Engineering an Antibody Fv Against a LigA Domain Protein

The binder, an antibody Fv, covers a surface of helices and an adjoining loop where hydrophobic and charged side chains lie close together. This surface belongs to the extradiol ring-cleavage dioxygenase LigAB LigA subunit domain-containing protein of Gammaproteobacteria. All structures and binding outcomes described here are computed, not measured.

Target sequence: MSNYKIDKIVQRIIKETQFREKLLENIDYLKELNLTNEEFNALVKAEPALLSAVGMHPILQMHYMMFRTPEIGIHVSVNDCLAIKNGDYHG

Starting design: VH: EVQLVESGGGLVQPGGSLRLSCAASGYTSTAYFINWVRQAPGKGLEWVGRIYLKSGSTQYSGKFKGRFTISADTSKNTAYLQMNSLRAEDTAVYYCARSKAYPDYGMDVWGQGTLVTVSS VL: DIQMTQSPSSLSASVGDRVTITCRSSQSIPDFAGFHGLEWYQQKPGKAPKLLIYKASTLQSGVPSRFSGSGSGTDFTLTISSLQPEDFATYYCFQFLNSSGTFGQGTKVEIK

Here is the predicted structure of the unmutated complex.
Amino acid sequence: MSNYKIDKIVQRIIKETQFREKLLENIDYLKELNLTNEEFNALVKAEPALLSAVGMHPILQMHYMMFRTPEIGIHVSVNDCLAIKNGDYHG
Amino acid sequence: EVQLVESGGGLVQPGGSLRLSCAASGYTSTAYFINWVRQAPGKGLEWVGRIYLKSGSTQYSGKFKGRFTISADTSKNTAYLQMNSLRAEDTAVYYCARSKAYPDYGMDVWGQGTLVTVSS
Amino acid sequence: DIQMTQSPSSLSASVGDRVTITCRSSQSIPDFAGFHGLEWYQQKPGKAPKLLIYKASTLQSGVPSRFSGSGSGTDFTLTISSLQPEDFATYYCFQFLNSSGTFGQGTKVEIK
């Protein structure tokens, strides 16, 4: 199940340096993005089960986890993530 | 402008210990890595390890048998390389290098290096 | 750890020449799920290395467009389309995967 709004937020994190840096400085900036309480909690906690529950695409979950916890060492191509249309994921 | 300065290099006997420092200036974020890279005289570059300043998480090359430890003091914007049980083959210039976290990973700022000589 | 092998180990070239340096990894470097892509560094004698290219083909800010990177899987290439006097240096490839980083052994580019 996909959530266009949530996936777009992650795509902005990938593409927009100023947006990304605002979130790195203060994650509470997410409050300005018209999120449900469940969506906000999922993005703040950055837990795979919560991210899946709000409909984030699996590839974008990998990007979001790398954004929030880069020391885990998971990394994907930015170009591949920006081209996601059909939901096919080959990890 | 981001700058890195290494210090603490010098002459040490085999079996000895030394702690190197990497002082960062020019920004306040902790969402970046400090890498340690060494280069023996006349040889190539060798990655030693890194620390993510925001979390304190460390990663090391498998070549070091637990002899080297990386740490940081974020209040001083400084990373450290503790080297124990030093051997002659550890003689090298030691660089620290900053890499950004997601999505642009690359060692884009380097210090000038500090020389460590392990000799009797 | 992944091993990185560069070819050639050294080369001589003239200003204006096209130069190609290759880097081969002992394991495939995923472009999709890797932590870091393949990076290229330049080092001049007595100086710290300088980042040229990251994610195999992305040019670092301030690096001249005569530098380019390509490749995937196990085989990667750095190309200098028209060698300039300031390009005589040693070049290293680097990868970071599975919580460990590895440099190639280096390629020295000398004036002919």

Numbering is sequential along each chain and follows no antibody scheme. At the start, heavy-chain Y102 lies against target R20, H63, M66 and F67 and hydrogen bonds to H63. Heavy-chain F33 and Y52 cover target P70 and E71, while light-chain F32 and F35 meet target I59 and I74, respectively. Each candidate is built from, and compared with, the best design so far, called the template.

1. The binder receives heavy-chain Y52->F/Y105->M and light-chain F32->D/G34->P, and the predicted outcome is a decline in binding. The candidate cannot be placed reliably on the target, so its contacts are unknown. Aspartate is plausibly a poor partner for target I59, which light-chain F32 covers, but no replacement is tested alone here. The starting design remains the template.

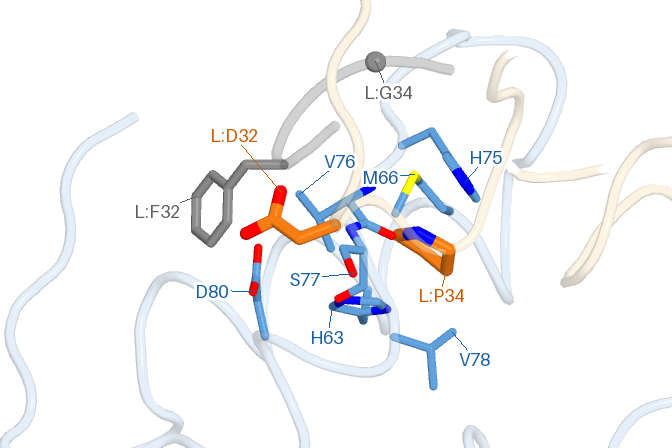
Light-chain F32->D/G34->P is laid onto the earlier pose, with old side chains gray, new ones orange, and target residues including H63, M66, H75 and V76 blue. The close-ups each come from a single predicted structure, whose polar contacts are dashed; the text counts only contacts that most of the models share.

2. The variant with heavy-chain F33->Y/Y52->R/S55->R and light-chain K55->E is expected to associate less readily than the template. All three heavy-chain positions originally contact target E71, and the new arrangement is uncertain. Arginine might seem a natural partner for glutamate, but its bulk may disturb a site fitted by aromatic rings and a small serine.

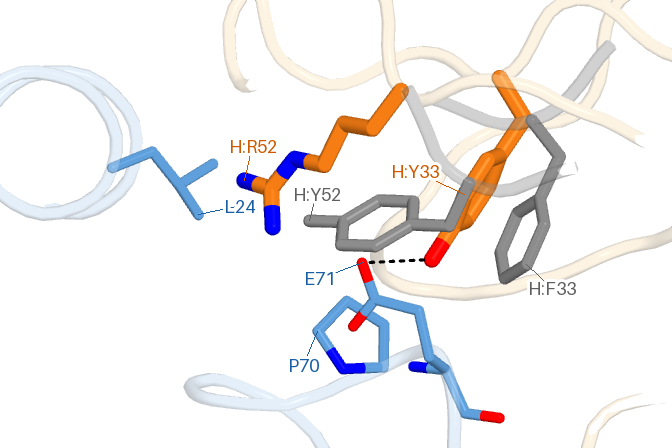
Heavy-chain F33->Y/Y52->R is shown with target L24, P70 and E71.

3. Here heavy-chain Y102->I and light-chain F35->S/K55->Y are examined, and predicted binding is diminished. No dependable complex emerges. Isoleucine lacks both the ring that lies against target M66 and F67 and the hydroxyl available to target H63, while serine offers target I74 little hydrophobic surface. Either loss could contribute.

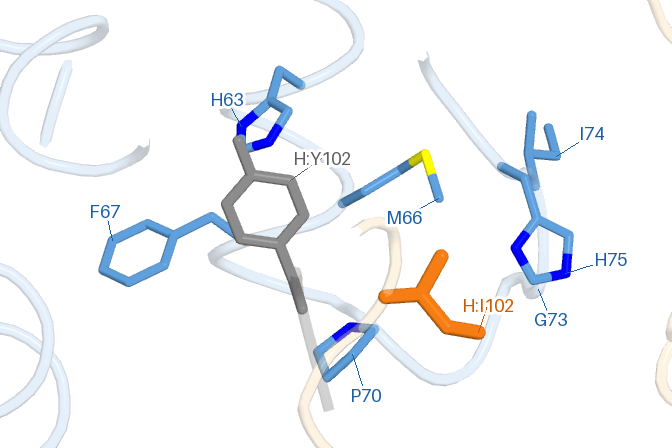
Heavy-chain Y102->I appears among target residues including H63, M66, F67 and I74.

4. The complex bearing heavy-chain Y32->H/K100->R/P103->I and light-chain L97->H is predicted to be tighter. Heavy-chain R100 forms a salt bridge with target E21, and light-chain H97 meets target H75, both from previously disengaged positions. Heavy-chain I103 only grazes target R20, where proline rested, and heavy-chain H32 makes no lasting contact. The binder shifts, losing the hydrogen bond from heavy-chain S55 to target E71 but gaining others to target E21 and E25. Better engagement of this acidic patch may explain the gain. All four replacements enter the template.

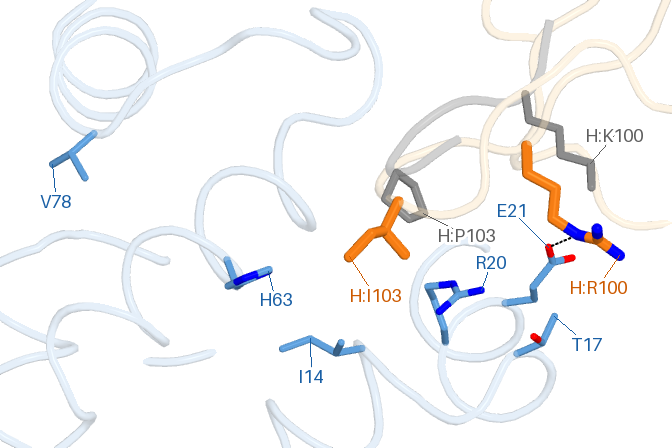
Heavy-chain K100->R/P103->I is shown near target I14, T17, R20, E21 and H63.

5. Heavy-chain R100->G/A101->I with light-chain F35->L/S99->Y is predicted to reduce affinity relative to the template. The binding geometry is unresolved. Glycine cannot keep the salt bridge to target E21, and isoleucine may crowd target P70 where alanine fits, but these effects cannot be separated from the light-chain changes.

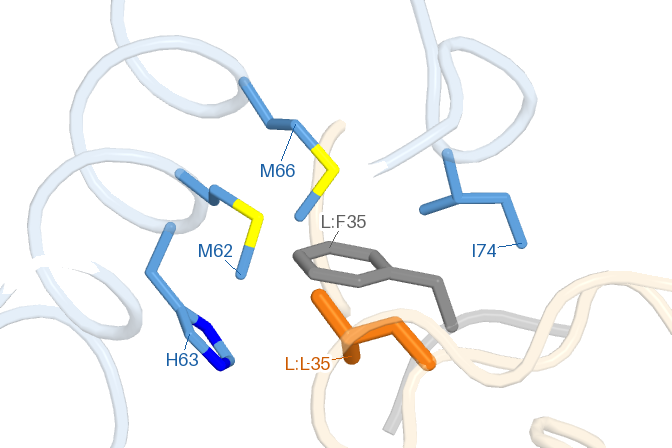
Light-chain F35->L is drawn with target M62, H63, M66 and I74.

6. The replacements are heavy-chain Y27->L/Y102->D and light-chain F32->H, and the computed outcome is a steep decline. In the template, heavy-chain Y102 sits among target I13, I14, R20, M66 and F67, and heavy-chain Y27 hydrogen bonds to target E21. The new contacts are unknown, but a short, charged aspartate probably suits that largely hydrophobic site poorly, and leucine has no hydroxyl to offer the glutamate.

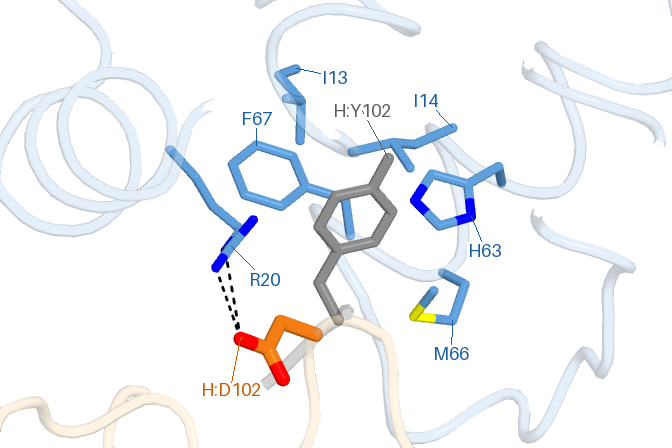
Heavy-chain Y102->D is shown amid target I13, I14, R20, H63, M66 and F67.

7. The variant with heavy-chain R100->K/A101->G and light-chain H36->K is expected to associate less readily. Heavy-chain K100 keeps the salt bridge to target E21, but glycine scarcely reaches target P70, and light-chain K36 loses histidine's faint contact with target I74 and H75. The binder shifts, giving up hydrogen bonds to target E21 and E25, gaining one to the target L24 backbone, and bringing heavy-chain K54 near the like charge of target R68. Preserving the salt bridge is apparently not enough.

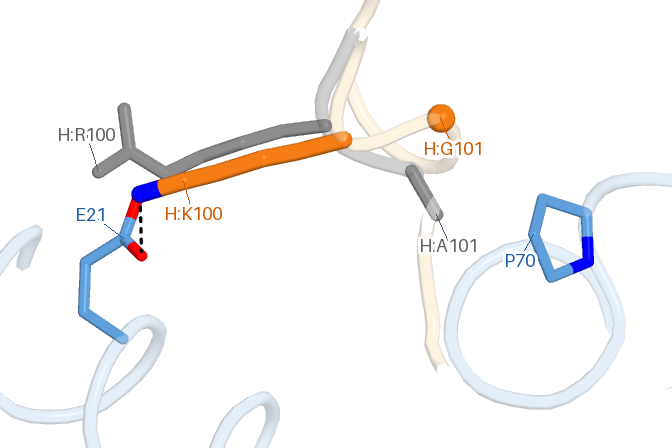
Heavy-chain R100->K/A101->G appears with target E21 and P70, the old binder laid onto the new pose.

8. Here heavy-chain A31->G and light-chain F32->A/G37->A are examined, and modelled binding is greatly diminished. In the template, these positions respectively touch target L24, lie against target M62, and make a backbone hydrogen bond to target H75. The candidate has no trustworthy placement. Lost hydrophobic surface is one possible cause, and strain where alanine replaces the flexible glycine is another.

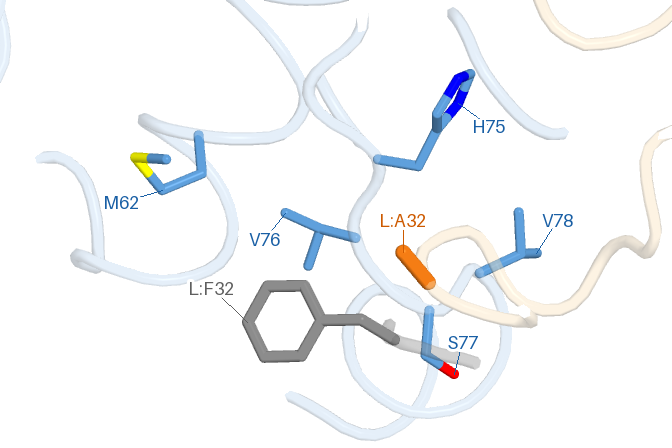
Light-chain F32->A is shown with target M62, H75, V76, S77 and V78.

9. The complex bearing heavy-chain Y27->P/S55->P/S57->D is predicted to be much looser, and its structure is uncertain. Proline cannot reproduce tyrosine's hydrogen bond to target E21, and both prolines restrict the backbone of their loops. Aspartate also puts a negative charge where serine rests against target E71, which may cause repulsion.

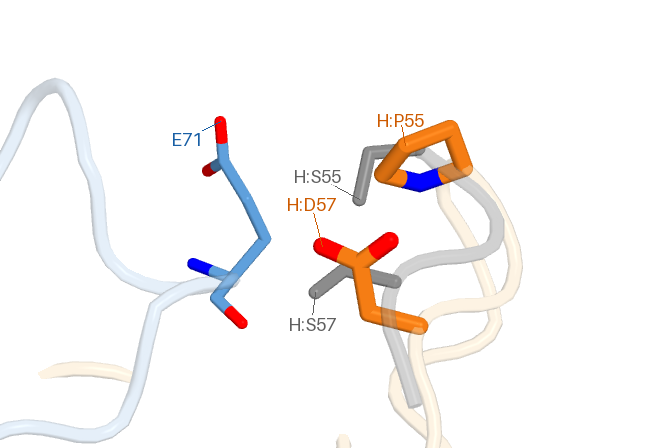
Heavy-chain S55->P/S57->D is drawn beside target E71.

10. Heavy-chain Y52->F is predicted to roughly preserve affinity. Phenylalanine covers target P70 and E71 as tyrosine does, suggesting that the hydroxyl is dispensable. Elsewhere, heavy-chain K54 gains a hydrogen bond to the target L24 backbone, while light-chain H97 leaves target H75. With no clear advantage, the replacement is not carried forward.

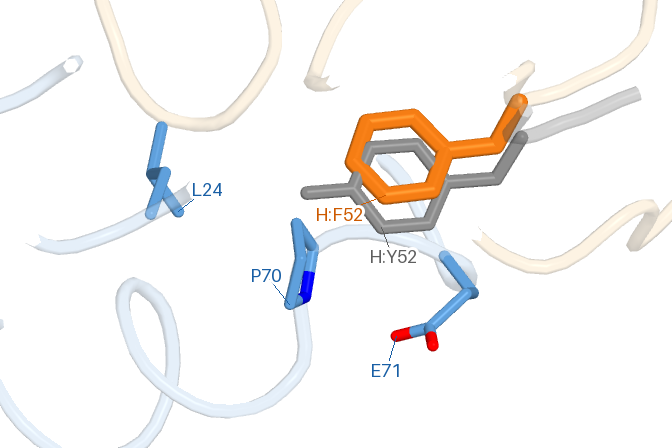
Heavy-chain Y52->F is shown with target L24, P70 and E71.

11. The binder receives heavy-chain T30->G/Y102->R and light-chain I29->V, and the predicted outcome is a large decline. Its position on the target cannot be established. Glycine removes the hydroxyl that bonds to target E25, and arginine brings positive charge to a mostly hydrophobic site beside target R20. Light-chain I29 has no regular contact to lose. Isoleucine, aspartate and arginine at heavy-chain 102 all accompany declines, suggesting a preference for tyrosine, although none is tested alone.

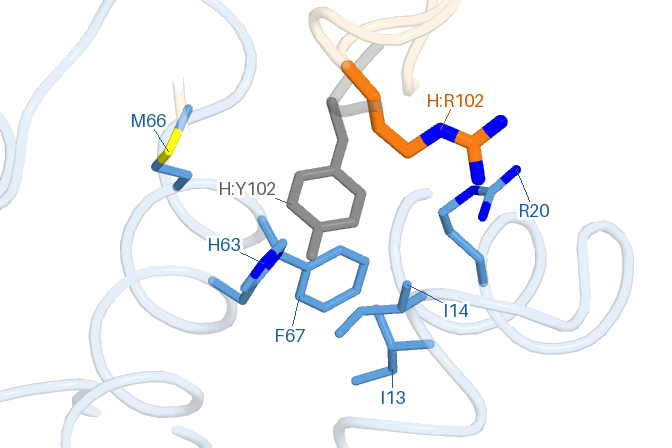
Heavy-chain Y102->R is laid onto the earlier pose among target I13, I14, R20, H63, M66 and F67.

12. The heavy-chain R50->L variant is expected to associate about as readily as the template. Arginine only skims target E71, I72 and G73, whereas leucine settles against target I74, as does heavy-chain F33. The shifted binder regains the bond from heavy-chain S55 to target E71 but loses hydrogen bonds to target E25. Gains and losses appear to cancel, and the template keeps arginine.

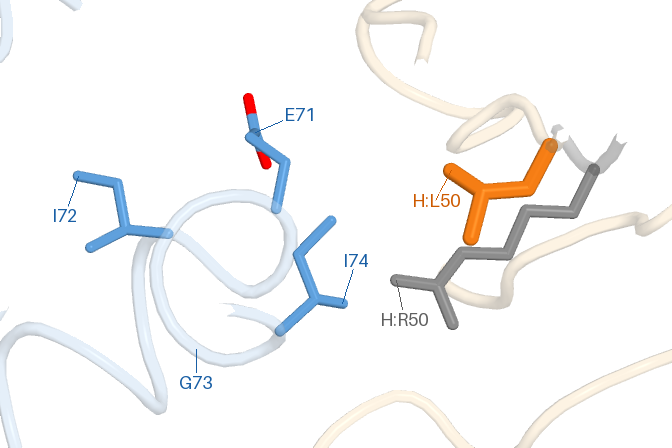
Heavy-chain R50->L appears beside target E71, I72, G73 and I74.

13. Here light-chain F35->L is examined alone, and predicted binding is enhanced. Leucine retains contact with target H63 and M66 while releasing M62. Light-chain F32 gains target V76, heavy-chain I103 takes over target I14 from heavy-chain Y102, and light-chain H97 loses target H75. The smaller hydrophobic side chain may let its neighbours settle more favorably. The decline of candidate 5 therefore probably arose from its other replacements. Leucine joins the template.

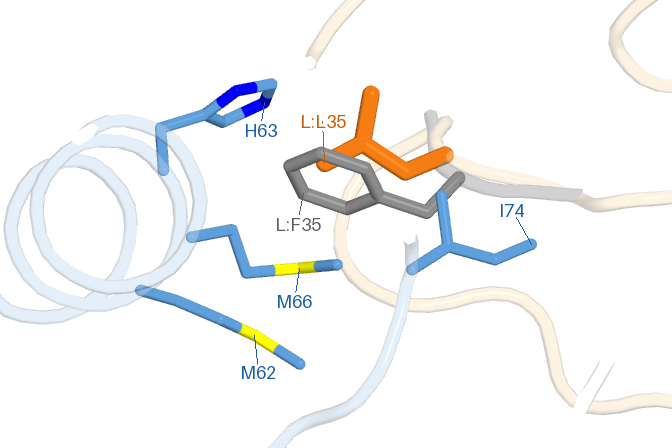
Light-chain F35->L is shown beside target M62, H63, M66 and I74.

14. The complex bearing heavy-chain Y105->T and light-chain P30->F/H36->N is predicted to be much tighter. The direct contacts explain little. Heavy-chain Y105 lay against target I74, which light-chain H36 grazed, and their successors merely brush target H75. Light-chain F30 just reaches target S77. Elsewhere, heavy-chain R50 and S55 gain hydrogen bonds to target E71, and heavy-chain K54 to the target L24 backbone, while bonds to the target H63 side chain and a contact with target I14 are lost. The benefit may be indirect, and all three replacements pass into the template together.

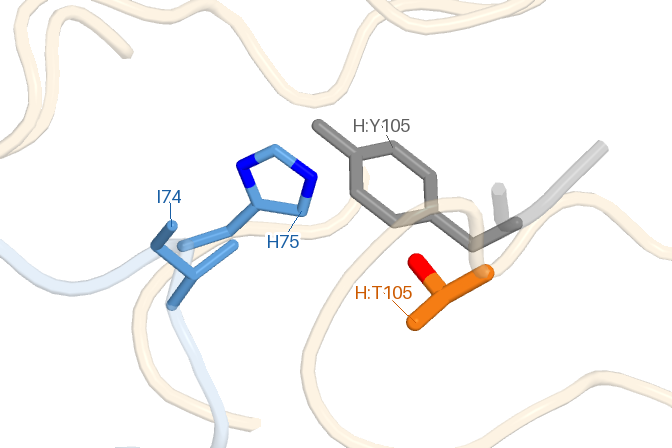
Heavy-chain Y105->T is drawn with target I74 and H75.

15. Heavy-chain A31->L/I103->G with light-chain L35->F is predicted to reduce affinity sharply. No reliable model of the complex results. Leucine may be too large where heavy-chain A31 fits against target L24 and bonds through its backbone to target E25. Glycine removes the side chain touching target R20 and I74, and the light-chain replacement reverses an earlier gain at a position now next to target H75.

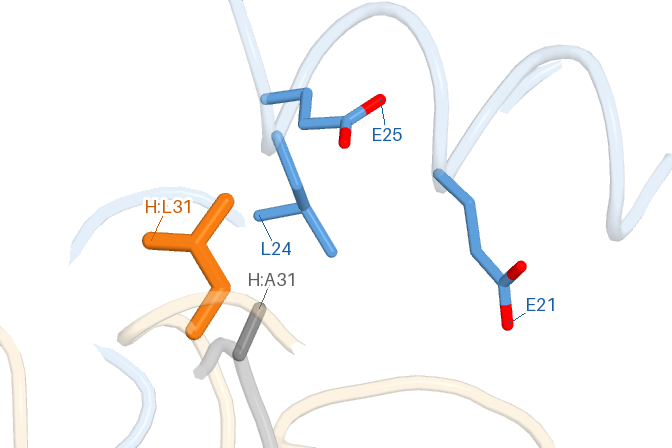
Heavy-chain A31->L is shown near target E21, L24 and E25.

16. A single replacement, light-chain D31->Y, is made, and the computed outcome is a large decline. Aspartate hydrogen bonds to target H75 and lies against H75 and V76, whereas tyrosine holds no lasting contact. The heavy chain also loses contacts with target I13 and T17, despite gaining others, such as with P70. The site appears to favor a compact hydrogen-bond acceptor over a bulky ring.

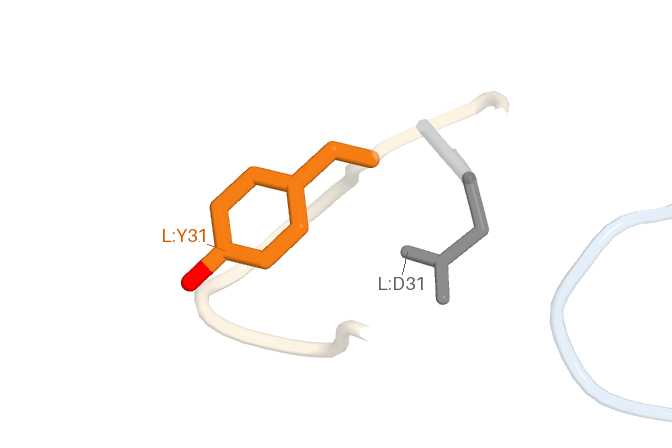
Light-chain D31->Y is shown with the old binder laid onto the new pose and no target residue near enough to draw.

17. The light-chain K55->L variant is expected to associate far less readily. Lysine only grazes target H75, and leucine only grazes target I74. Heavy-chain R100 loses target T17 and light-chain L35 loses target H75, while new light-chain contacts form with target I74 and Y89. These exchanges do not readily explain so large an effect.

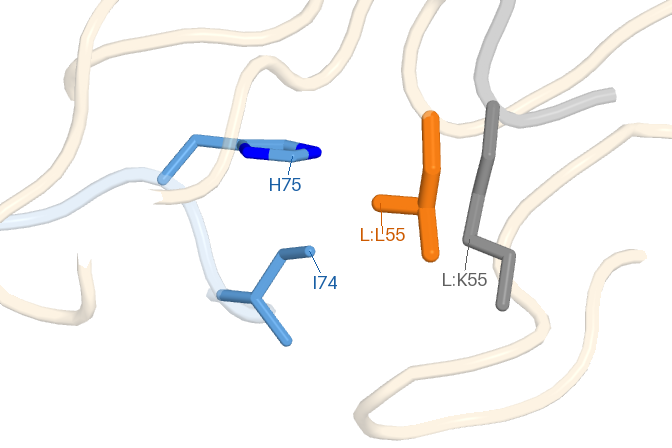
Light-chain K55->L appears with target I74 and H75.

18. Here heavy-chain R50->K is examined, and predicted binding is greatly diminished. Arginine hydrogen bonds to the target E71 backbone, but the shorter lysine makes no sustained contact, and heavy-chain Y102 loses both its packing and its backbone bond with target I74. Leucine was tolerated in candidate 12, before arginine had formed this bond, so the value of arginine seems to depend on the surrounding interface.

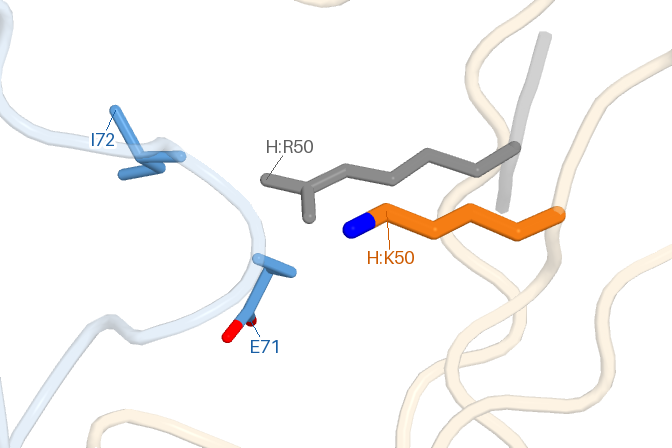
Heavy-chain R50->K is drawn beside target E71 and I72.

Candidate 14 is the best design overall, with a confidently modelled interface and far better predicted binding than the start. It carries heavy-chain Y32->H/K100->R/P103->I/Y105->T and light-chain P30->F/F35->L/H36->N/L97->H.

Final design: VH: EVQLVESGGGLVQPGGSLRLSCAASGYTSTAHFINWVRQAPGKGLEWVGRIYLKSGSTQYSGKFKGRFTISADTSKNTAYLQMNSLRAEDTAVYYCARSRAYIDTGMDVWGQGTLVTVSS VL: DIQMTQSPSSLSASVGDRVTITCRSSQSIFDFAGLNGLEWYQQKPGKAPKLLIYKASTLQSGVPSRFSGSGSGTDFTLTISSLQPEDFATYYCFQFHNSSGTFGQGTKVEIK

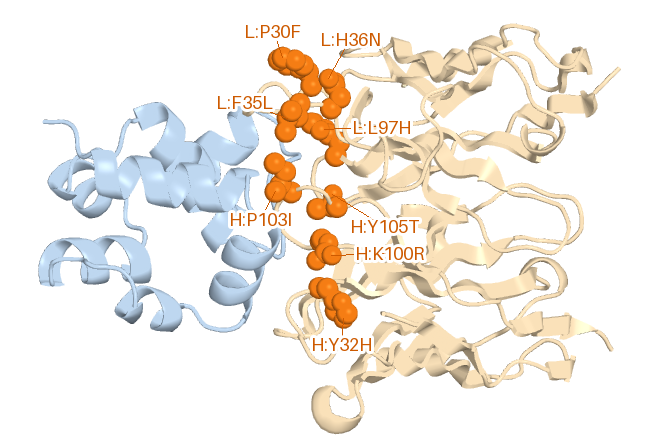
The whole final complex shows the target in pale blue, the binder in pale orange, and side chains that differ from the start as orange spheres.

The predictions favor an aromatic centre with polar contacts around it. Heavy-chain Y102 lies among target I13, R20, M66, F67 and I74, while light-chain F32 spans a patch including target M62, M66, V76 and V78. Every candidate replacing either ring fares worse, though always with other changes present. On the charged helix, heavy-chain R100 and D104 pair with target E21 and R20, and the small heavy-chain residues S29, T30 and A31 hydrogen bond to target E25.

Along the target loop, the predictions favor tyrosine or phenylalanine at heavy-chain 52 over target P70 and E71, and, in the final interface, arginine at heavy-chain 50. Beside target H75, they favor aspartate at light-chain 31 and leucine at light-chain 35. Single replacements argue against tyrosine at light-chain 31, leucine for light-chain K55, and lysine at heavy-chain 50. Grouped replacements argue more tentatively against putting charge in the aromatic centre, trimming contact residues to glycine, or placing proline or an acidic side chain beside target E71.